This site asks a binder to cover tyrosines and small nonpolar side chains while also accommodating the acidic, basic and hydrogen-bonding groups scattered around them. It belongs to a contact-dependent growth inhibition system immunity protein from Nocardiopsaceae. All structures here were computed, and each mutation's effect was deduced from a modelled interface rather than measured.

Target sequence: METPEEKYKNLSYLFNCYLHQDWTIEGENLSEVFDSSQALQNLSGGIQREAETLLAEEYDNQFLDDIFFGQWGAGYEPEADGLDDWQHVLKEIVRYCDRYTEVE

The 92-residue starting minibinder, which was the first baseline: MERDEEKVKKLDKILDKAMEAINRRKLKYNDVYRKRIEFIKKDLSDESGDLGTVIVMIADLLSDYRDYAAPDDPYYRIFNELLQEALDIRDN

Structure prediction before any mutation:
């Protein structure tokens, strides 16, 4: 039986290590956090795939709250980027990961 | 394909030294960096993970923590030396 941390290893890293309870030391918003970390940029492909997979499950916001806040200790909240819910946060993550995976 | 076991052991030792130094210092955000070290150590032990990415995670951690100290502070030198050790492993 695979835990959310095992199944979504790269997303878990993003939230545990960057979007934690003191996350604003890492950046003012999601974009700045990504831009501040070469490690996140290197992991962007895995983060994007995991975010897309999680979106496809169509979990409600309470279930996502339990993962992000409860299991991964997120301090970041969707409102920090003017977003309505975790579904919108995941869509933004997918979009930002495009910036680091489209180099030709 | 097997990871370079010698590099893994050297990197784990760098993380141990970083943890020891963090534990001796009273910085407000020490818990953030302890948790990051623990996460990286778990990823370092994962035989399927990319060692190059792990080294980048370590370098980011070390340089970020180093910068809480002024350049003439002993903690700046400690973490800057650990950073150079990690980068040397990357390049060799």
């Amino acid at each position: 039986m695979e835990t959310p941390e095992e199944k979504y290893k790269n997303l878990s890293y993003l939230f545990n290590c960057y979007l934690h309870q003191d996350w604003t030391i890492e950046g003012e918003n999601l974009s700045e956090v990504f831009d501040s970390s070469q490690a996140l940029q290197n992991l962007s492909g895995g983060i994007q795939r995991e975010a897309e997979t999680l979106l496809a499950e169509e979990y409600d916001n309470q279930f996502l709250d339990d993962i992000f806040f409860g299991q991964w200790g997120a301090g970041y909240e969707p409102e920090a980027d003017g977003l309505d819910d975790w579904q919108h946060v995941l869509k933004e993550i997918v979009r930002y990961c495009d910036r680091y995976t489209e180099v030709e | 394909m097997e990871r370079d076991e010698e590099k893994v052991k050297k990197l784990d030792k760098i993380l141990d030294k970083a943890m020891e130094a963090i534990n001796r210092r009273k910085l407000k955000y020490n818990d953030v960096y302890r948790k990051r070290i623990e996460f990286i150590k778990k990823d370092l032990s994962d035989e399927s993970g990319d060692l190059g990415t792990v080294i980048v995670m370590i370098a980011d951690l070390l340089s970020d923590y180093r910068d809480y100290a002024a350049p003439d502070d002993p903690y700046y030198r400690i973490f800057n030396e650990l950073l150079q050790e990690a980068l040397d492993i990357r390049d060799n």

Binder helices 2 and 3 lay across the site. The first variant combined K42I and Y68H. The binder's Lys42 had formed a salt bridge with target Glu5, while its Tyr68 grazed target Ile25. With this pair included, the binder was predicted to underperform the baseline. His68 still grazed Ile25, but Ile42 found no partner. The lost charge pair was a plausible cause, though neither mutation was tested alone.

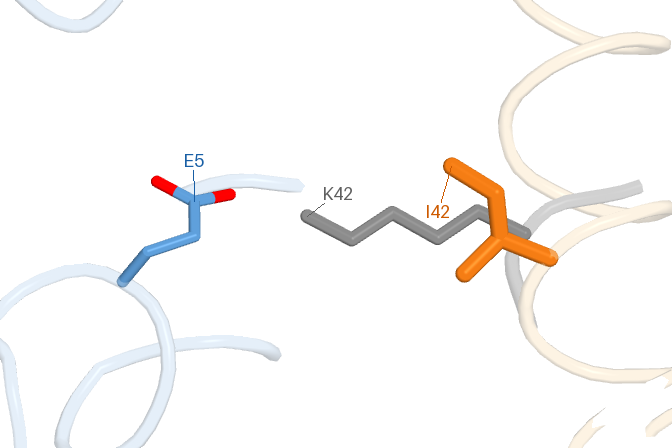
K42I beside target Glu5, with the old side chain in gray, the new one in orange and the target in blue. Dashes in these pictures mark polar contacts in a single prediction; a bond that most other predictions lack is treated as absent in the text.

R25V replaced a binder loop arginine that had no lasting contact with the target. It was neutral for predicted binding and was not kept. Valine stayed clear of the target too.

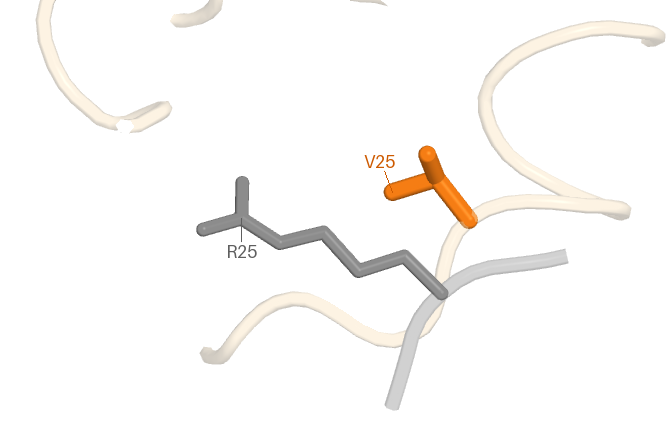
R25V, with no target residue near enough to draw.

Y29D changed a binder loop tyrosine that rested against target Asp22 and Ile25. On a quick pass, it seemed to hurt predicted binding, and the model could not place the binder reliably. Aspartate probably gave up the ring's cover of Ile25 while bringing a like charge toward Asp22.

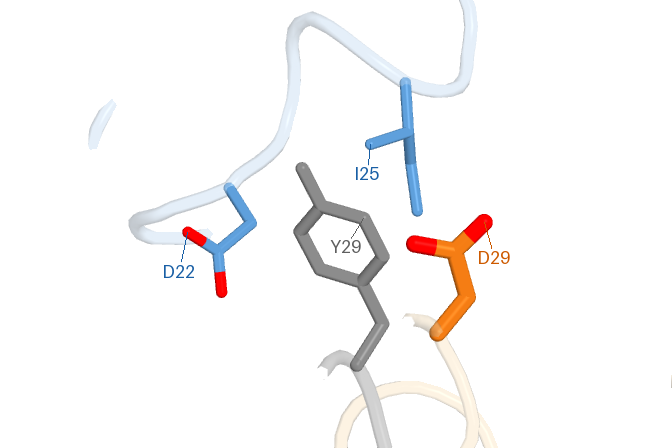
Y29D with target Asp22 and Ile25.

Y68L removed the binder ring that skimmed target Ile25. The computed consequence was preserved binding, and the baseline stood. Leucine made no persistent contact, suggesting that the ring had contributed little.

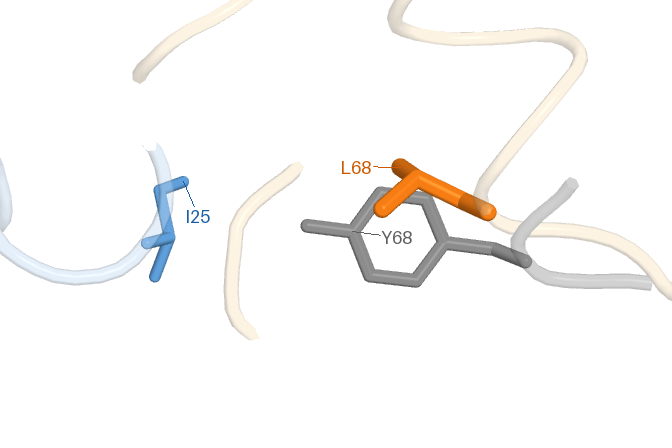
Y68L with target Ile25.

R36F and F39R came together in binder helix 2. Arg36 had lain against target Cys17 and Tyr18, hydrogen-bonded to the Cys17 backbone and paired with Glu26. Phe39 had covered target Ser12, Tyr13, Asn16 and Cys17. According to the prediction, this variant bound far worse than the baseline. No dependable pose emerged. Losing the arginine's polar bonds or putting a charge on the patch under Phe39 could each have been responsible.

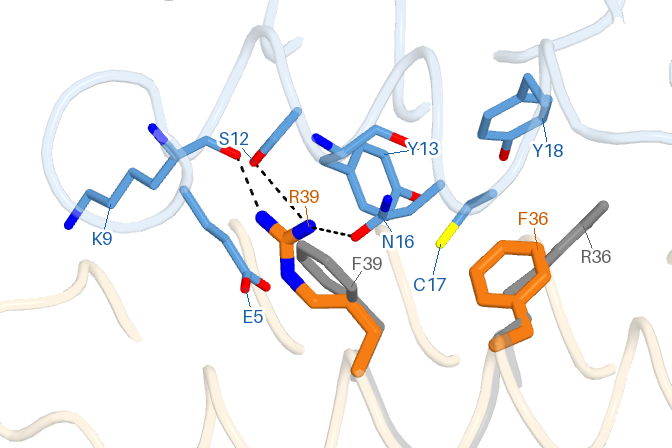
R36F and F39R with target residues including Tyr13, Asn16, Cys17 and Tyr18.

R36H and D64K changed the same arginine along with binder Asp64, which sat near the like charge of target Glu26. With both included, the binder was expected to outbind the baseline, and this variant replaced it. His36 kept the contacts with Cys17 and Tyr18 and hydrogen-bonded to target Tyr13, while Lys64 took over the salt bridge to Glu26. The pair apparently divided the arginine's work and relieved a repulsion, although their separate contributions were unknown.

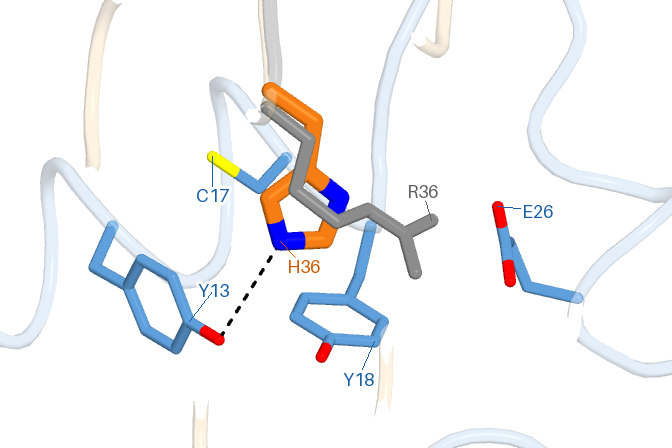
R36H with target Tyr13, Cys17, Tyr18 and Glu26.

H36Y enlarged the binder ring that now touched target Tyr13, Cys17 and Tyr18. It was strongly unfavorable for predicted binding. Tyrosine reached the target backbone at Lys9 and Tyr13 and spread over Ser12, Asn16 and Cys17, while binder Phe39 lost Asn16 and Cys17. The larger ring seemed to compete for its neighbor's surface and shift the pose.

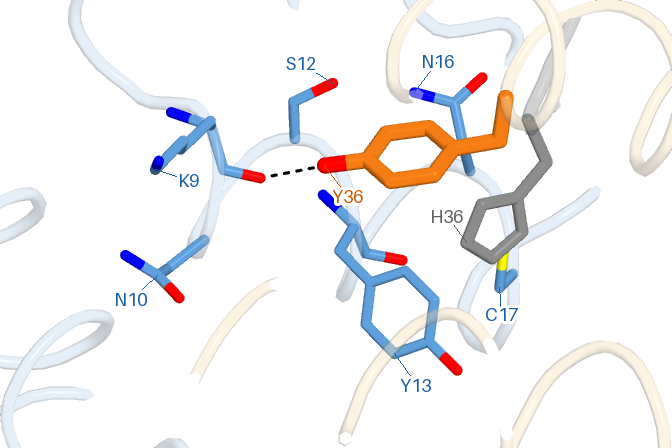
H36Y, with the old binder laid onto the new pose, beside target residues including Lys9, Tyr13, Asn16 and Cys17.

M57F altered a methionine in binder helix 3 that leaned on target Tyr13. At first look, the prediction suggested that it hurt binding. Phenylalanine touched Tyr13, Ala39 and Leu43, but binder Thr53 lost its hold on Leu43. A rigid ring may have fitted this space less well than flexible methionine, despite reaching more of the target.

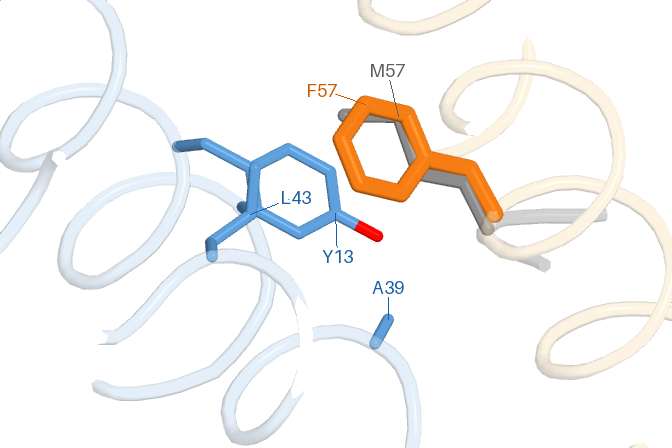
M57F with target Tyr13, Ala39 and Leu43.

H36V put a small, branched side chain in place of the binder histidine that bonded to target Tyr13. The modelled consequence was weakened binding. Valine reached only Cys17, and binder Asp60 lost its hydrogen bond to target Ser37. Position 36 appeared to need more reach and polarity than valine offered.

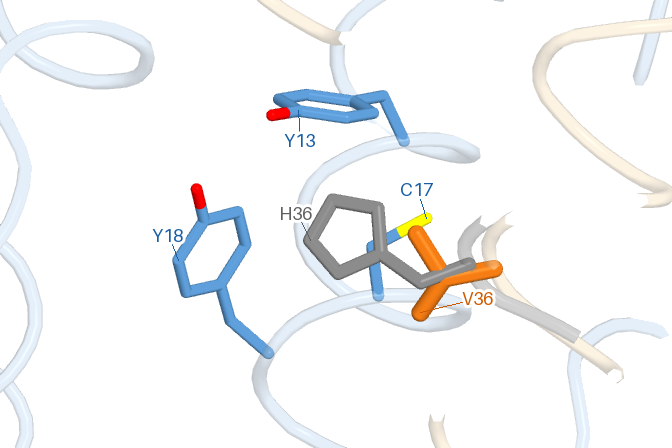
H36V with target Tyr13, Cys17 and Tyr18.

H36F was paired with D46Y, changing that histidine and a binder loop aspartate with no stable partner. The prediction had this variant binding far worse than the baseline. Phe36 touched target Tyr13 and Cys17 without a hydrogen bond, Tyr46 only brushed target Lys9, and binder Asp60 again let go of Ser37. This fitted a preference for a compact, polar ring at position 36, though D46Y may have shared the blame.

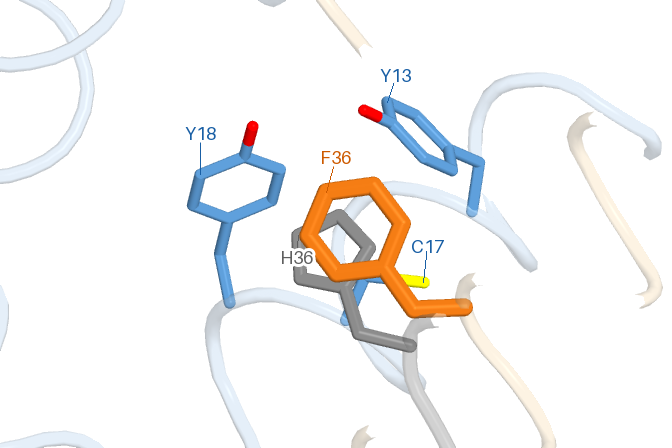
H36F with target Tyr13, Cys17 and Tyr18.

D60E lengthened a binder acid that hydrogen-bonded to target Tyr18 and Ser37 and lay against Ser37 and Ala39. As long as it was included, the binder was predicted to outperform the baseline, so it was carried forward. Glutamate retained those hydrogen bonds and reached the backbone of target Gln38, while binder Lys35 gained a bond to target Asn16. The extra methylene probably brought the carboxylate to the start of a target helix, where exposed backbone NH groups welcome negative charge.

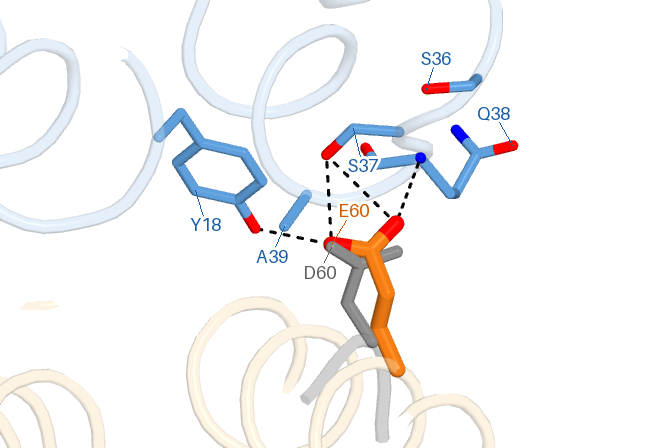
D60E with target Tyr18, Ser36, Ser37, Gln38 and Ala39.

D43A trimmed a binder aspartate that had paired with target Lys9 at the start but no longer held a consistent contact. It was favorable for predicted binding and joined the baseline. Alanine made no contact either, but neighboring Lys42 regained its salt bridge with target Glu5. Removing an idle acid may have freed that lysine, and alanine also suits a helix better than aspartate does.

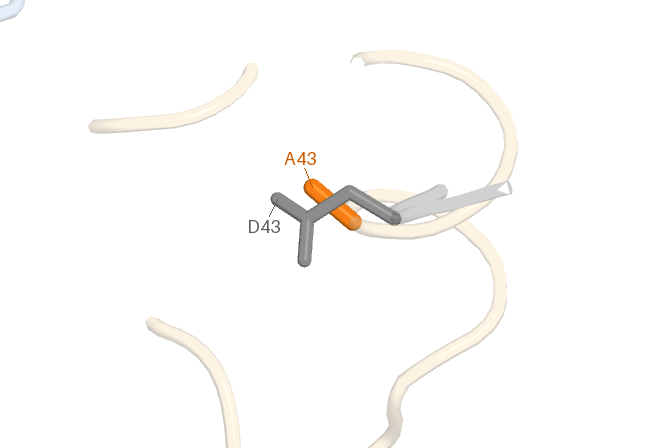
D43A, with no target residue in drawing range.

S48E changed a binder loop serine at the edge of target Lys9. On a quick pass, it looked binding-neutral in the model and was left out. Glutamate formed no lasting contact, so a nearby opposite charge was evidently not enough to secure a salt bridge.

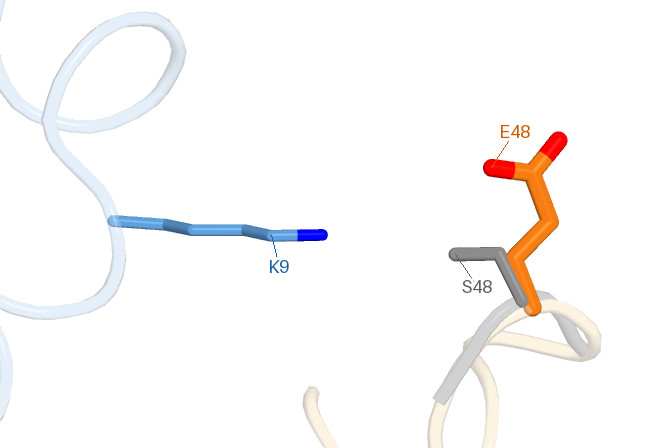
S48E with target Lys9.

R25V was tried again on the updated baseline, where binder Arg25 still lay clear of the target. This time the predicted consequence was weakened binding. Valine also touched nothing, so the contacts did not explain the difference.

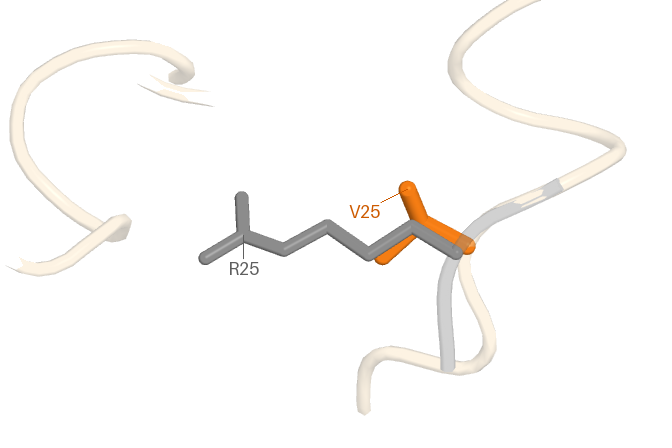
R25V on the updated baseline, with no target residue close enough to show.

D16N removed a charge from binder helix 1, at a position not engaged with the target. According to the prediction, the variant bound about as well as the baseline, which was retained. Asparagine likewise remained outside the interface.

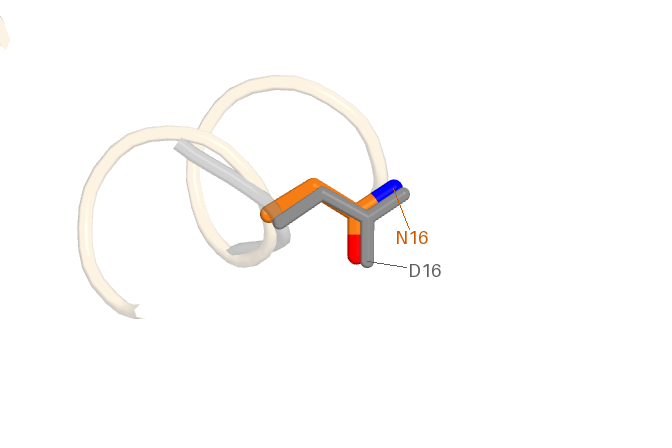
D16N, with no target residue near enough to appear.

R77K and E81D exchanged residues in binder helix 4 that had no regular target partners. With both present, the binder was expected to track the baseline closely, and neither was adopted. These swaps conserved charge and created no contacts.

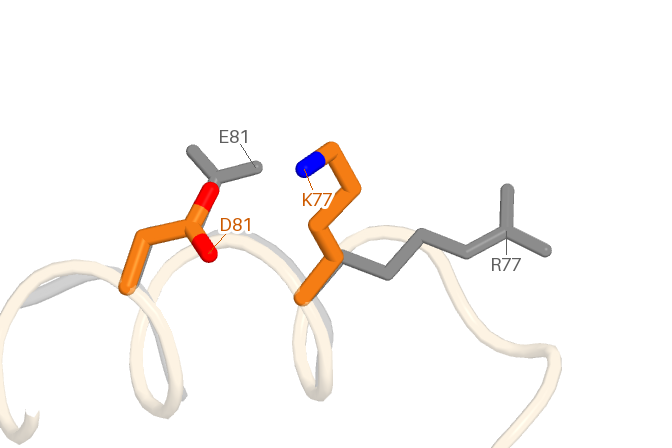
R77K and E81D, with no target residue close enough to draw.

D73H replaced a binder loop aspartate that sat off the interface. It was unfavorable for predicted binding. Histidine did not engage the target either, and an effect on the binder's own loop was only a guess.

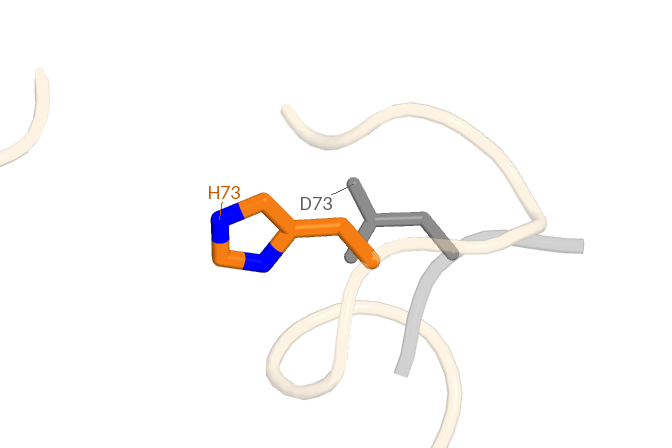
D73H, with no target residue within drawing distance.

Y75F removed the hydroxyl from a binder helix 4 tyrosine without a settled target contact. A quick reading of the prediction suggested that it hurt binding. Phenylalanine also stayed off the target, leaving no explanation at the interface.

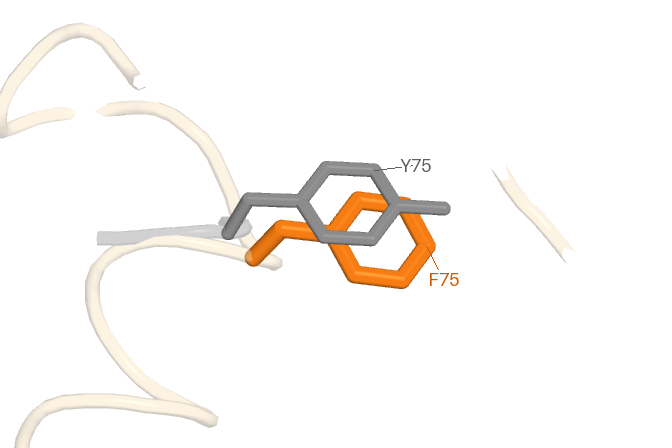
Y75F, with no target residue near enough to show.

The best design carried R36H, D43A, D60E and D64K. Its modelled interface was confident, and it was predicted to bind far better than the start.

Final sequence: MERDEEKVKKLDKILDKAMEAINRRKLKYNDVYRKHIEFIKKALSDESGDLGTVIVMIAELLSKYRDYAAPDDPYYRIFNELLQEALDIRDN

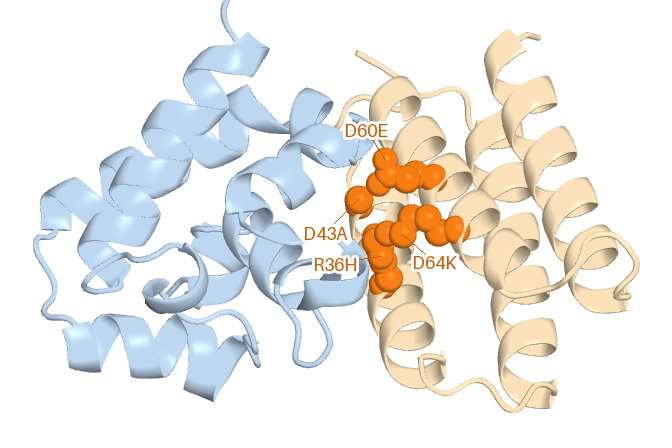
The final complex, with the target in pale blue, the binder in pale orange and side chains changed from the start as orange spheres.

The predictions favored a nonpolar center with closely fitted polar groups around it. Binder Phe39 covered the target surface around Tyr13 and Cys17, flexible Met57 met Tyr13 and Ala39, and Thr53 and Val56 extended the cover over Leu43, Gln38 and Ala39. Binder Tyr29 supplied a ring against target Asp22 and Ile25. Position 36 did best as a compact, hydrogen-bonding histidine beside target Tyr13, and position 60 as a glutamate long enough to reach Tyr18, Ser37 and the adjoining backbone.

At the rim, the favored design set binder Lys64 against target Glu26, Lys42 against Glu5 and Asp46 against Lys9, with a small, uncharged residue at 43. The predictions argued against an acid at binder position 29, larger rings or valine at 36, and phenylalanine at 57. They also advised care with binder Arg25, Asp73 and Tyr75, where mutations could weaken modelled binding without touching the target.